Engineer: The target is the transcription antitermination protein NusB from Candidatus Photodesmus katoptron: MKAVSRRNARQFALQAIYSWQITRFDLAIIEKHFLSADKYEEEKYHALEPSLSMPETDVTYFRRILSGVILSHLELDRWIYPYLSRSIKDLGMMELALLRIAIYEMKYCSIPYKVVINEAIELAKLFAAEDSYKFVNGILDKVSHVQ

The starting design is a 66-residue minibinder: ERERERERERIAEPFFEEAQPLARGREKEFFYLFIYRLLKWAARNLSTEELLRQIAKFRRERERER

Backbone model:
Amino acid sequence: MKAVSRRNARQFALQAIYSWQITRFDLAIIEKHFLSADKYEEEKYHALEPSLSMPETDVTYFRRILSGVILSHLELDRWIYPYLSRSIKDLGMMELALLRIAIYEMKYCSIPYKVVINEAIELAKLFAAEDSYKFVNGILDKVSHVQ
Amino acid sequence: ERERERERERIAEPFFEEAQPLARGREKEFFYLFIYRLLKWAARNLSTEELLRQIAKFRRERERER
Repeated sequence: MKAVSRRNARQFALQAIYSWQITRFDLAIIEKHFLSADKYEEEKYHALEPSLSMPETDVTYFRRILSGVILSHLELDRWIYPYLSRSIKDLGMMELALLRIAIYEMKYCSIPYKVVINEAIELAKLFAAEDSYKFVNGILDKVSHVQ
Repeated sequence: ERERERERERIAEPFFEEAQPLARGREKEFFYLFIYRLLKWAARNLSTEELLRQIAKFRRERERER
């Protein structure tokens, strides 16, 4: 029996959603890239993130997050909008991707909000600006208390 | 084959430059890592026609967001 990682799935989903936000390539193309990229790009990727491995990743969960966020992104953004002092267009693309993933997990994946927030903060520390985790935490805390 | 892959890489290079301003601050490191890898993969795995279609979609989405 082989254990698979939802933490890895979130990290790959973040990368995929960020890539989609920038490029707007079709969902199917983004997904195929991530599911097949390990063989071709492995040496470069290992140099930057040695512990991250698609074979150890919960691929079903990766696909769920990726497709769910992309297909519902406008709805997810409506959860973010009330807590912004500026337009959502002013968010960094990494911050936006993190918020979209976390809100999707809270609202559609039945994951306890404290777990969702903790995972989002850890990803923000890895991939976003130095203090972005504070901003992400503040938004998600407010969203977690709304029905 | 390789010549067609190199041609698709040439098609993707201006697109990479067009997308780069969307990254801010620290994100620029990850923009290079994630977007460059996606585009290299696309040059290898998509037909020229499909790559051009995706680039046209990007440009349409950018126009709509202005």

How does it sit?

Analyst: None of these binders has been made or tested, so structures and outcomes alike are predictions. The binder's second helix lays F30, F31, F34, I35, L38 and W41 across a surface that includes target Y18, I22, F25, H33, M94 and F127. The first helix adds F15 and L22, while the third meets target I22 through D26, and I29.

Engineer: Is the F31W variant predicted to be a stronger binder?

Analyst: No, a weaker one. In helix 2, phenylalanine rests against target I22, whereas tryptophan lies against target Y18. The larger ring may fit poorly beside I22. The starting design remains the parent, the one each mutation is made on.

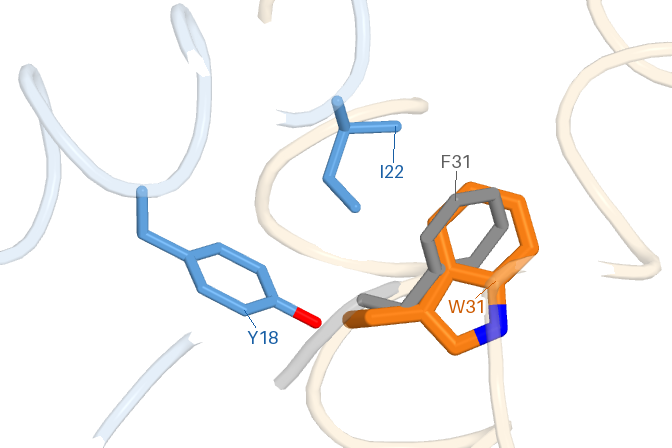
F31W near target Y18 and I22, with the old side chain gray, the new one orange and target residues blue. Dashes in these pictures mark polar contacts in a single prediction; the discussion ignores those that don't recur across predictions.

Engineer: In which direction does R64N push predicted binding?

Analyst: Nowhere; it stays put. Neither side chain at this helix 3 position keeps a lasting contact with the target.

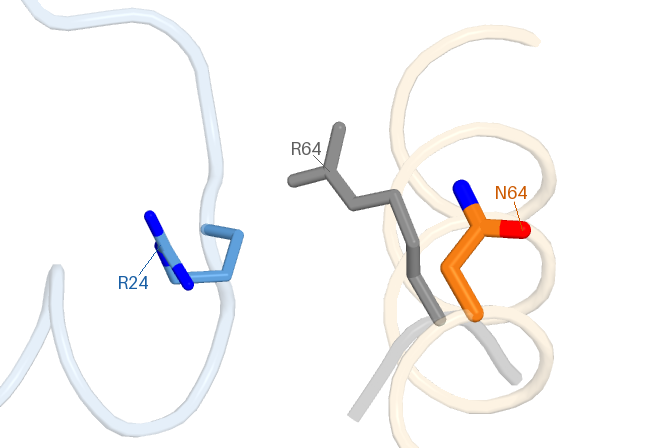
R64N, shown with target R24.

Engineer: So if I introduce R26M, does modelled binding go down?

Analyst: No, it holds steady. Methionine keeps this helix 2 position against target A129 but gives up arginine's hydrogen bonds to the backbone of target L126 and A128, which suggests they add little.

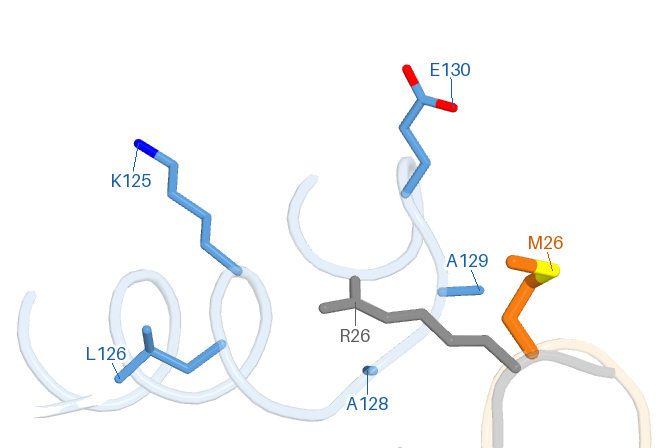
R26M beside target L126, A128 and A129.

Engineer: Is the E27L candidate expected to bind more strongly?

Analyst: No, more weakly. The helix 2 glutamate hydrogen-bonds to the backbone of target M94. Leucine's side chain cannot, and touches target A128 instead. Losing that polar anchor probably outweighs the contacts gained elsewhere, such as a salt bridge from binder R37 to target E49.

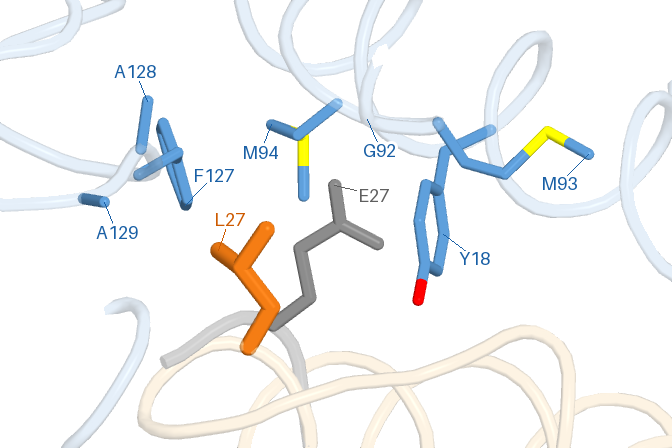
E27L with target G92, M93, M94 and A128.

Engineer: Which way does L33M move computed binding?

Analyst: It stays level. Leucine and methionine both reach from helix 2 to target L48, so either hydrophobic side chain seems to serve.

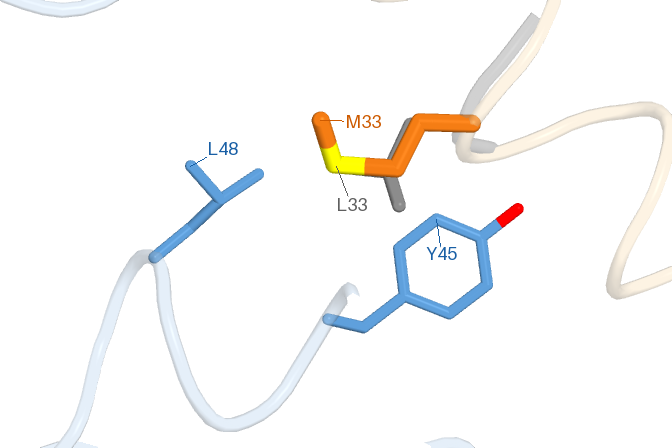
L33M near target Y45 and L48.

Engineer: If I introduce R64Q, does predicted binding drop?

Analyst: No, it holds. Like arginine and asparagine at this spot in helix 3, glutamine finds no stable partner on the target.

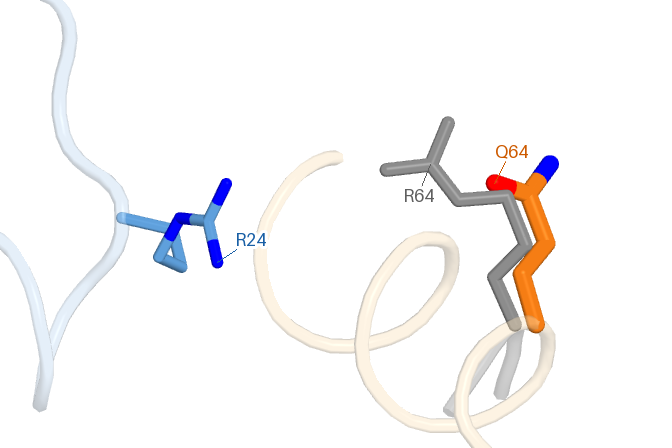
R64Q, shown with target R24.

Engineer: Is R37K a stronger binder in the predictions?

Analyst: No, it binds about as well. Arginine in helix 2 leans on target Y45. Lysine lies against target E41, and binder L33 picks up Y45, so the exchange may be roughly even.

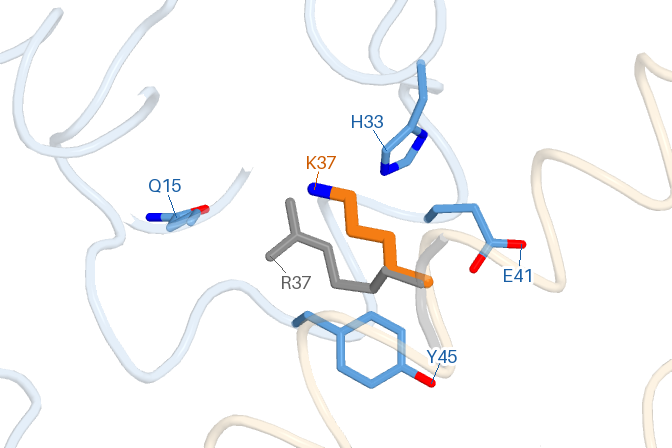
R37K with target E41 and Y45.

Engineer: Where does R24K in the binder send expected binding?

Analyst: Neither up nor down. This loop arginine hydrogen-bonds to the backbone of target D90, while lysine only grazes target K89. That bond looks dispensable.

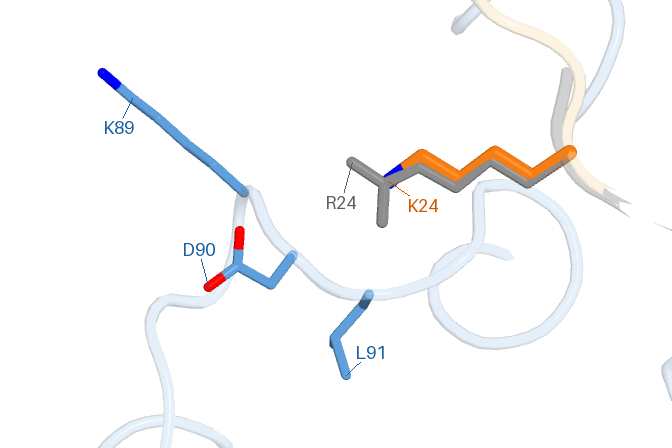
Binder R24K near target K89, D90 and L91.

Engineer: So with A43S, does modelled binding fall?

Analyst: No, it is about the same. Neither alanine nor serine at this helix 2 position holds on to the target. A salt bridge appears between binder R37 and target E41, without evident benefit.

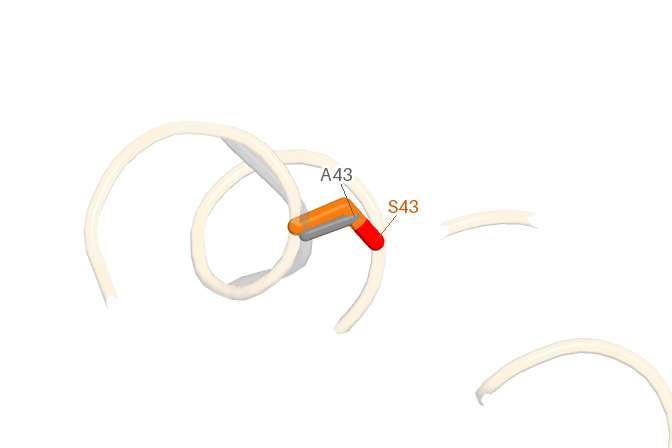
A43S, with no target residue close enough to draw.

Engineer: Is the E61M candidate predicted to bind better?

Analyst: No, about equally. The helix 3 glutamate lies against target R24 and forms a salt bridge with it; methionine keeps only the packing. Binder R62 also stops sitting near that like-charged arginine, which might offset the loss.

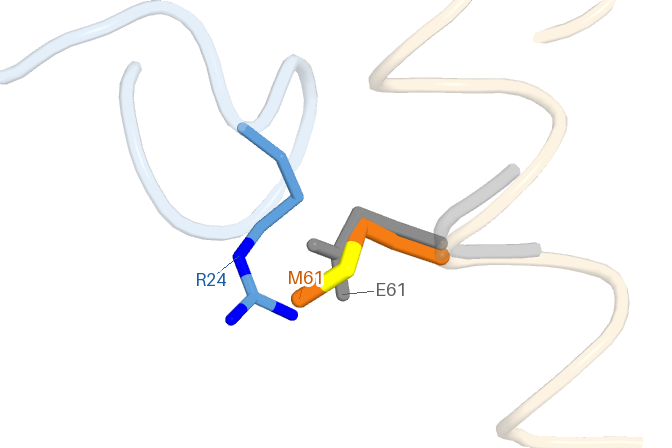
E61M beside target R24.

Engineer: In which direction does F58S push computed binding?

Analyst: Upward, and this candidate becomes the parent. Phenylalanine in helix 3 covers target I22 and T23, whereas the small, polar serine hydrogen-bonds to the backbone of T23. Binder R62 trades its closeness to target R24 for a hydrogen bond to the backbone of target I22. Some packing goes, including binder L38 on target F25, but this stretch of backbone seems to prefer a polar partner to a bulky ring.

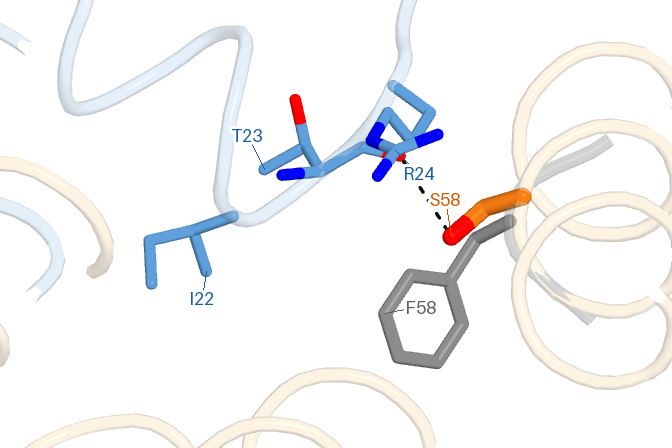
F58S with target I22, T23 and R24.

Engineer: If I add E61D to that parent, does predicted binding go down?

Analyst: No, it holds steady. The shorter aspartate in helix 3 hardly reaches target R24, losing both the packing and the salt bridge. As with methionine, the bridge appears unnecessary.

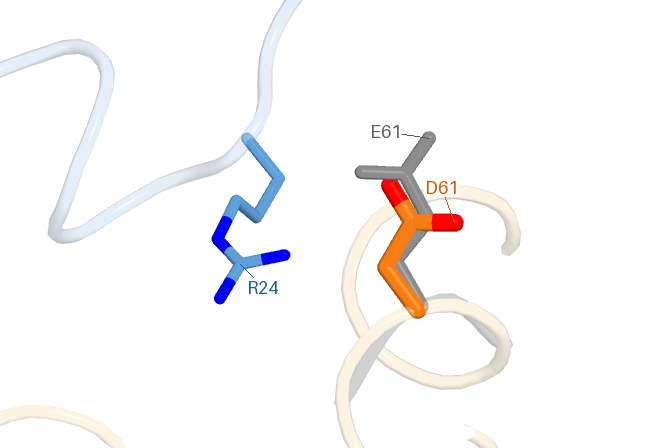
E61D beside target R24.

Engineer: Is the A19L variant expected to be a stronger binder?

Analyst: Yes, stronger, so A19L joins F58S in the parent. Alanine in helix 1 only brushes target I22, while leucine settles against it, plausibly burying more hydrophobic surface. The predicted gain comes even though binder F15 leaves target T23 and binder R62 loses its bond to target I22.

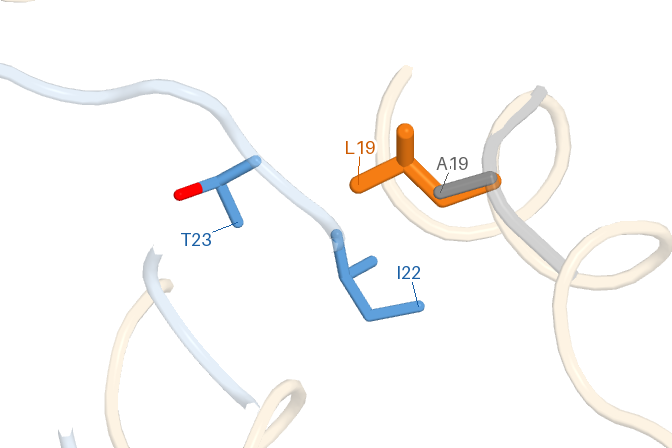
A19L near target I22 and T23.

Engineer: Which way does Q54R push modelled binding?

Analyst: It stays put. Glutamine in helix 3 hydrogen-bonds to the side chain and backbone of target D26, and arginine substitutes a salt bridge. Both lie against target F25 and I29, so the trade looks balanced, although binder L46 and E50 come off I29.

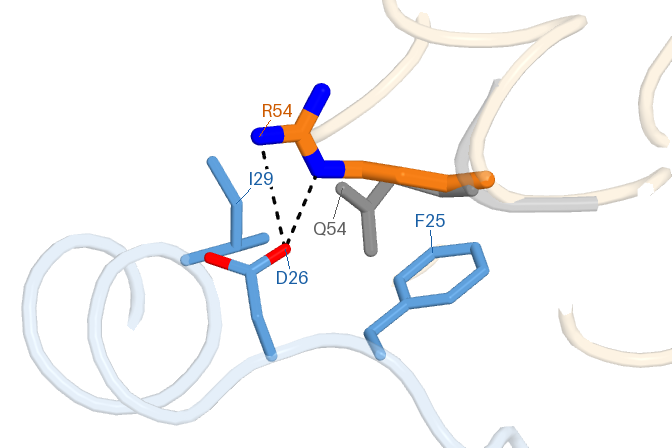
Q54R with target F25, D26 and I29.

Engineer: So if I put R24Y in the binder, does computed binding drop?

Analyst: No, it stays level. In this parent the loop arginine merely skims target K89 and L91, and tyrosine makes no lasting contact. There is apparently little to lose.

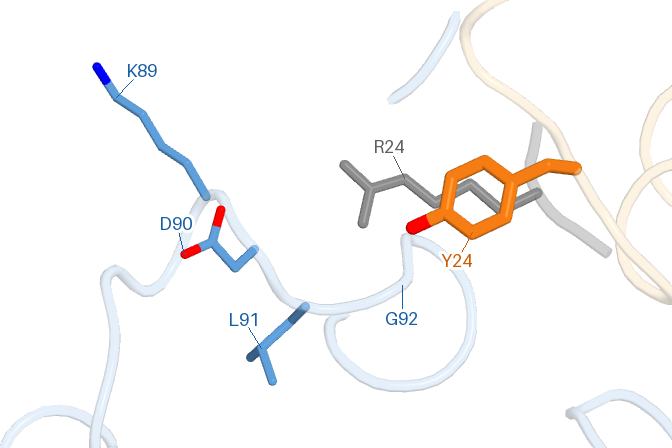
Binder R24Y, shown with target K89, D90, L91 and G92.

Engineer: Is E65L predicted to bind more tightly?

Analyst: No, about as well. Leucine forfeits the helix 3 glutamate's salt bridge with target R24, which seems to contribute little. The backbone hydrogen bond with target K89 survives.

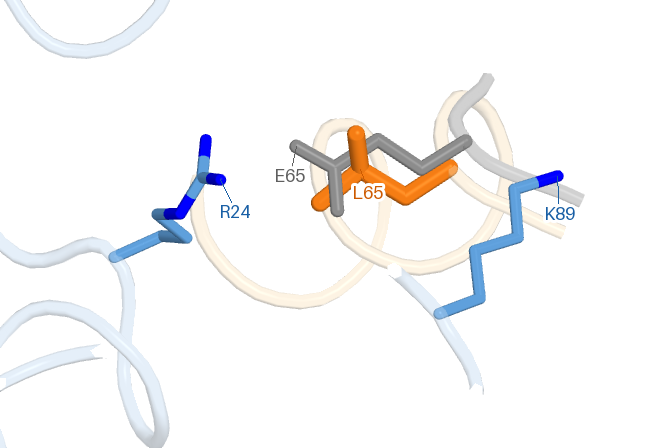
E65L with target R24 and K89.

Engineer: Which design comes out best?

Analyst: The one carrying F58S and A19L, which is predicted to bind far better than the start and has a confidently modelled interface: ERERERERERIAEPFFEELQPLARGREKEFFYLFIYRLLKWAARNLSTEELLRQIAKSRRERERER

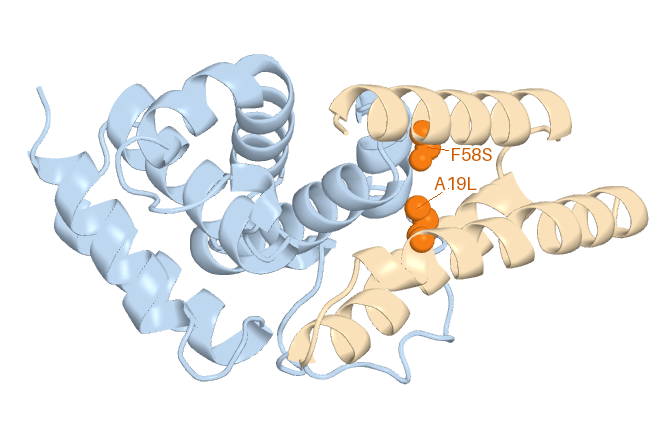
The whole final complex, with the target pale blue, the binder pale orange and the changed side chains, L19 and S58, as orange spheres.

Engineer: What does this target want from a binder?

Analyst: The predictions favor a hydrophobic face with polar side chains placed against the target's backbone. Binder F30, F34, I35, L38 and W41 cover the surface running from target M94 and F127 past Y18 to H33, though no mutation probes them. Against target I22, the predictions prefer leucine to alanine at binder position 19, and phenylalanine to tryptophan at 31.

For the polar contacts, they favor glutamate at binder position 27, bonding to the backbone of target M93 and M94, and a small serine at 58, bonding to the backbone of target T23. Either glutamine or arginine at binder position 54 suits target D26.

They argue against extra bulk at binder position 31, a hydrophobic replacement at 27 and a large ring at 58. The mutations tried at binder positions 24, 26, 33, 37, 43, 61, 64 and 65 leave predicted binding about level, so no single salt bridge to target R24 appears worth building a design around.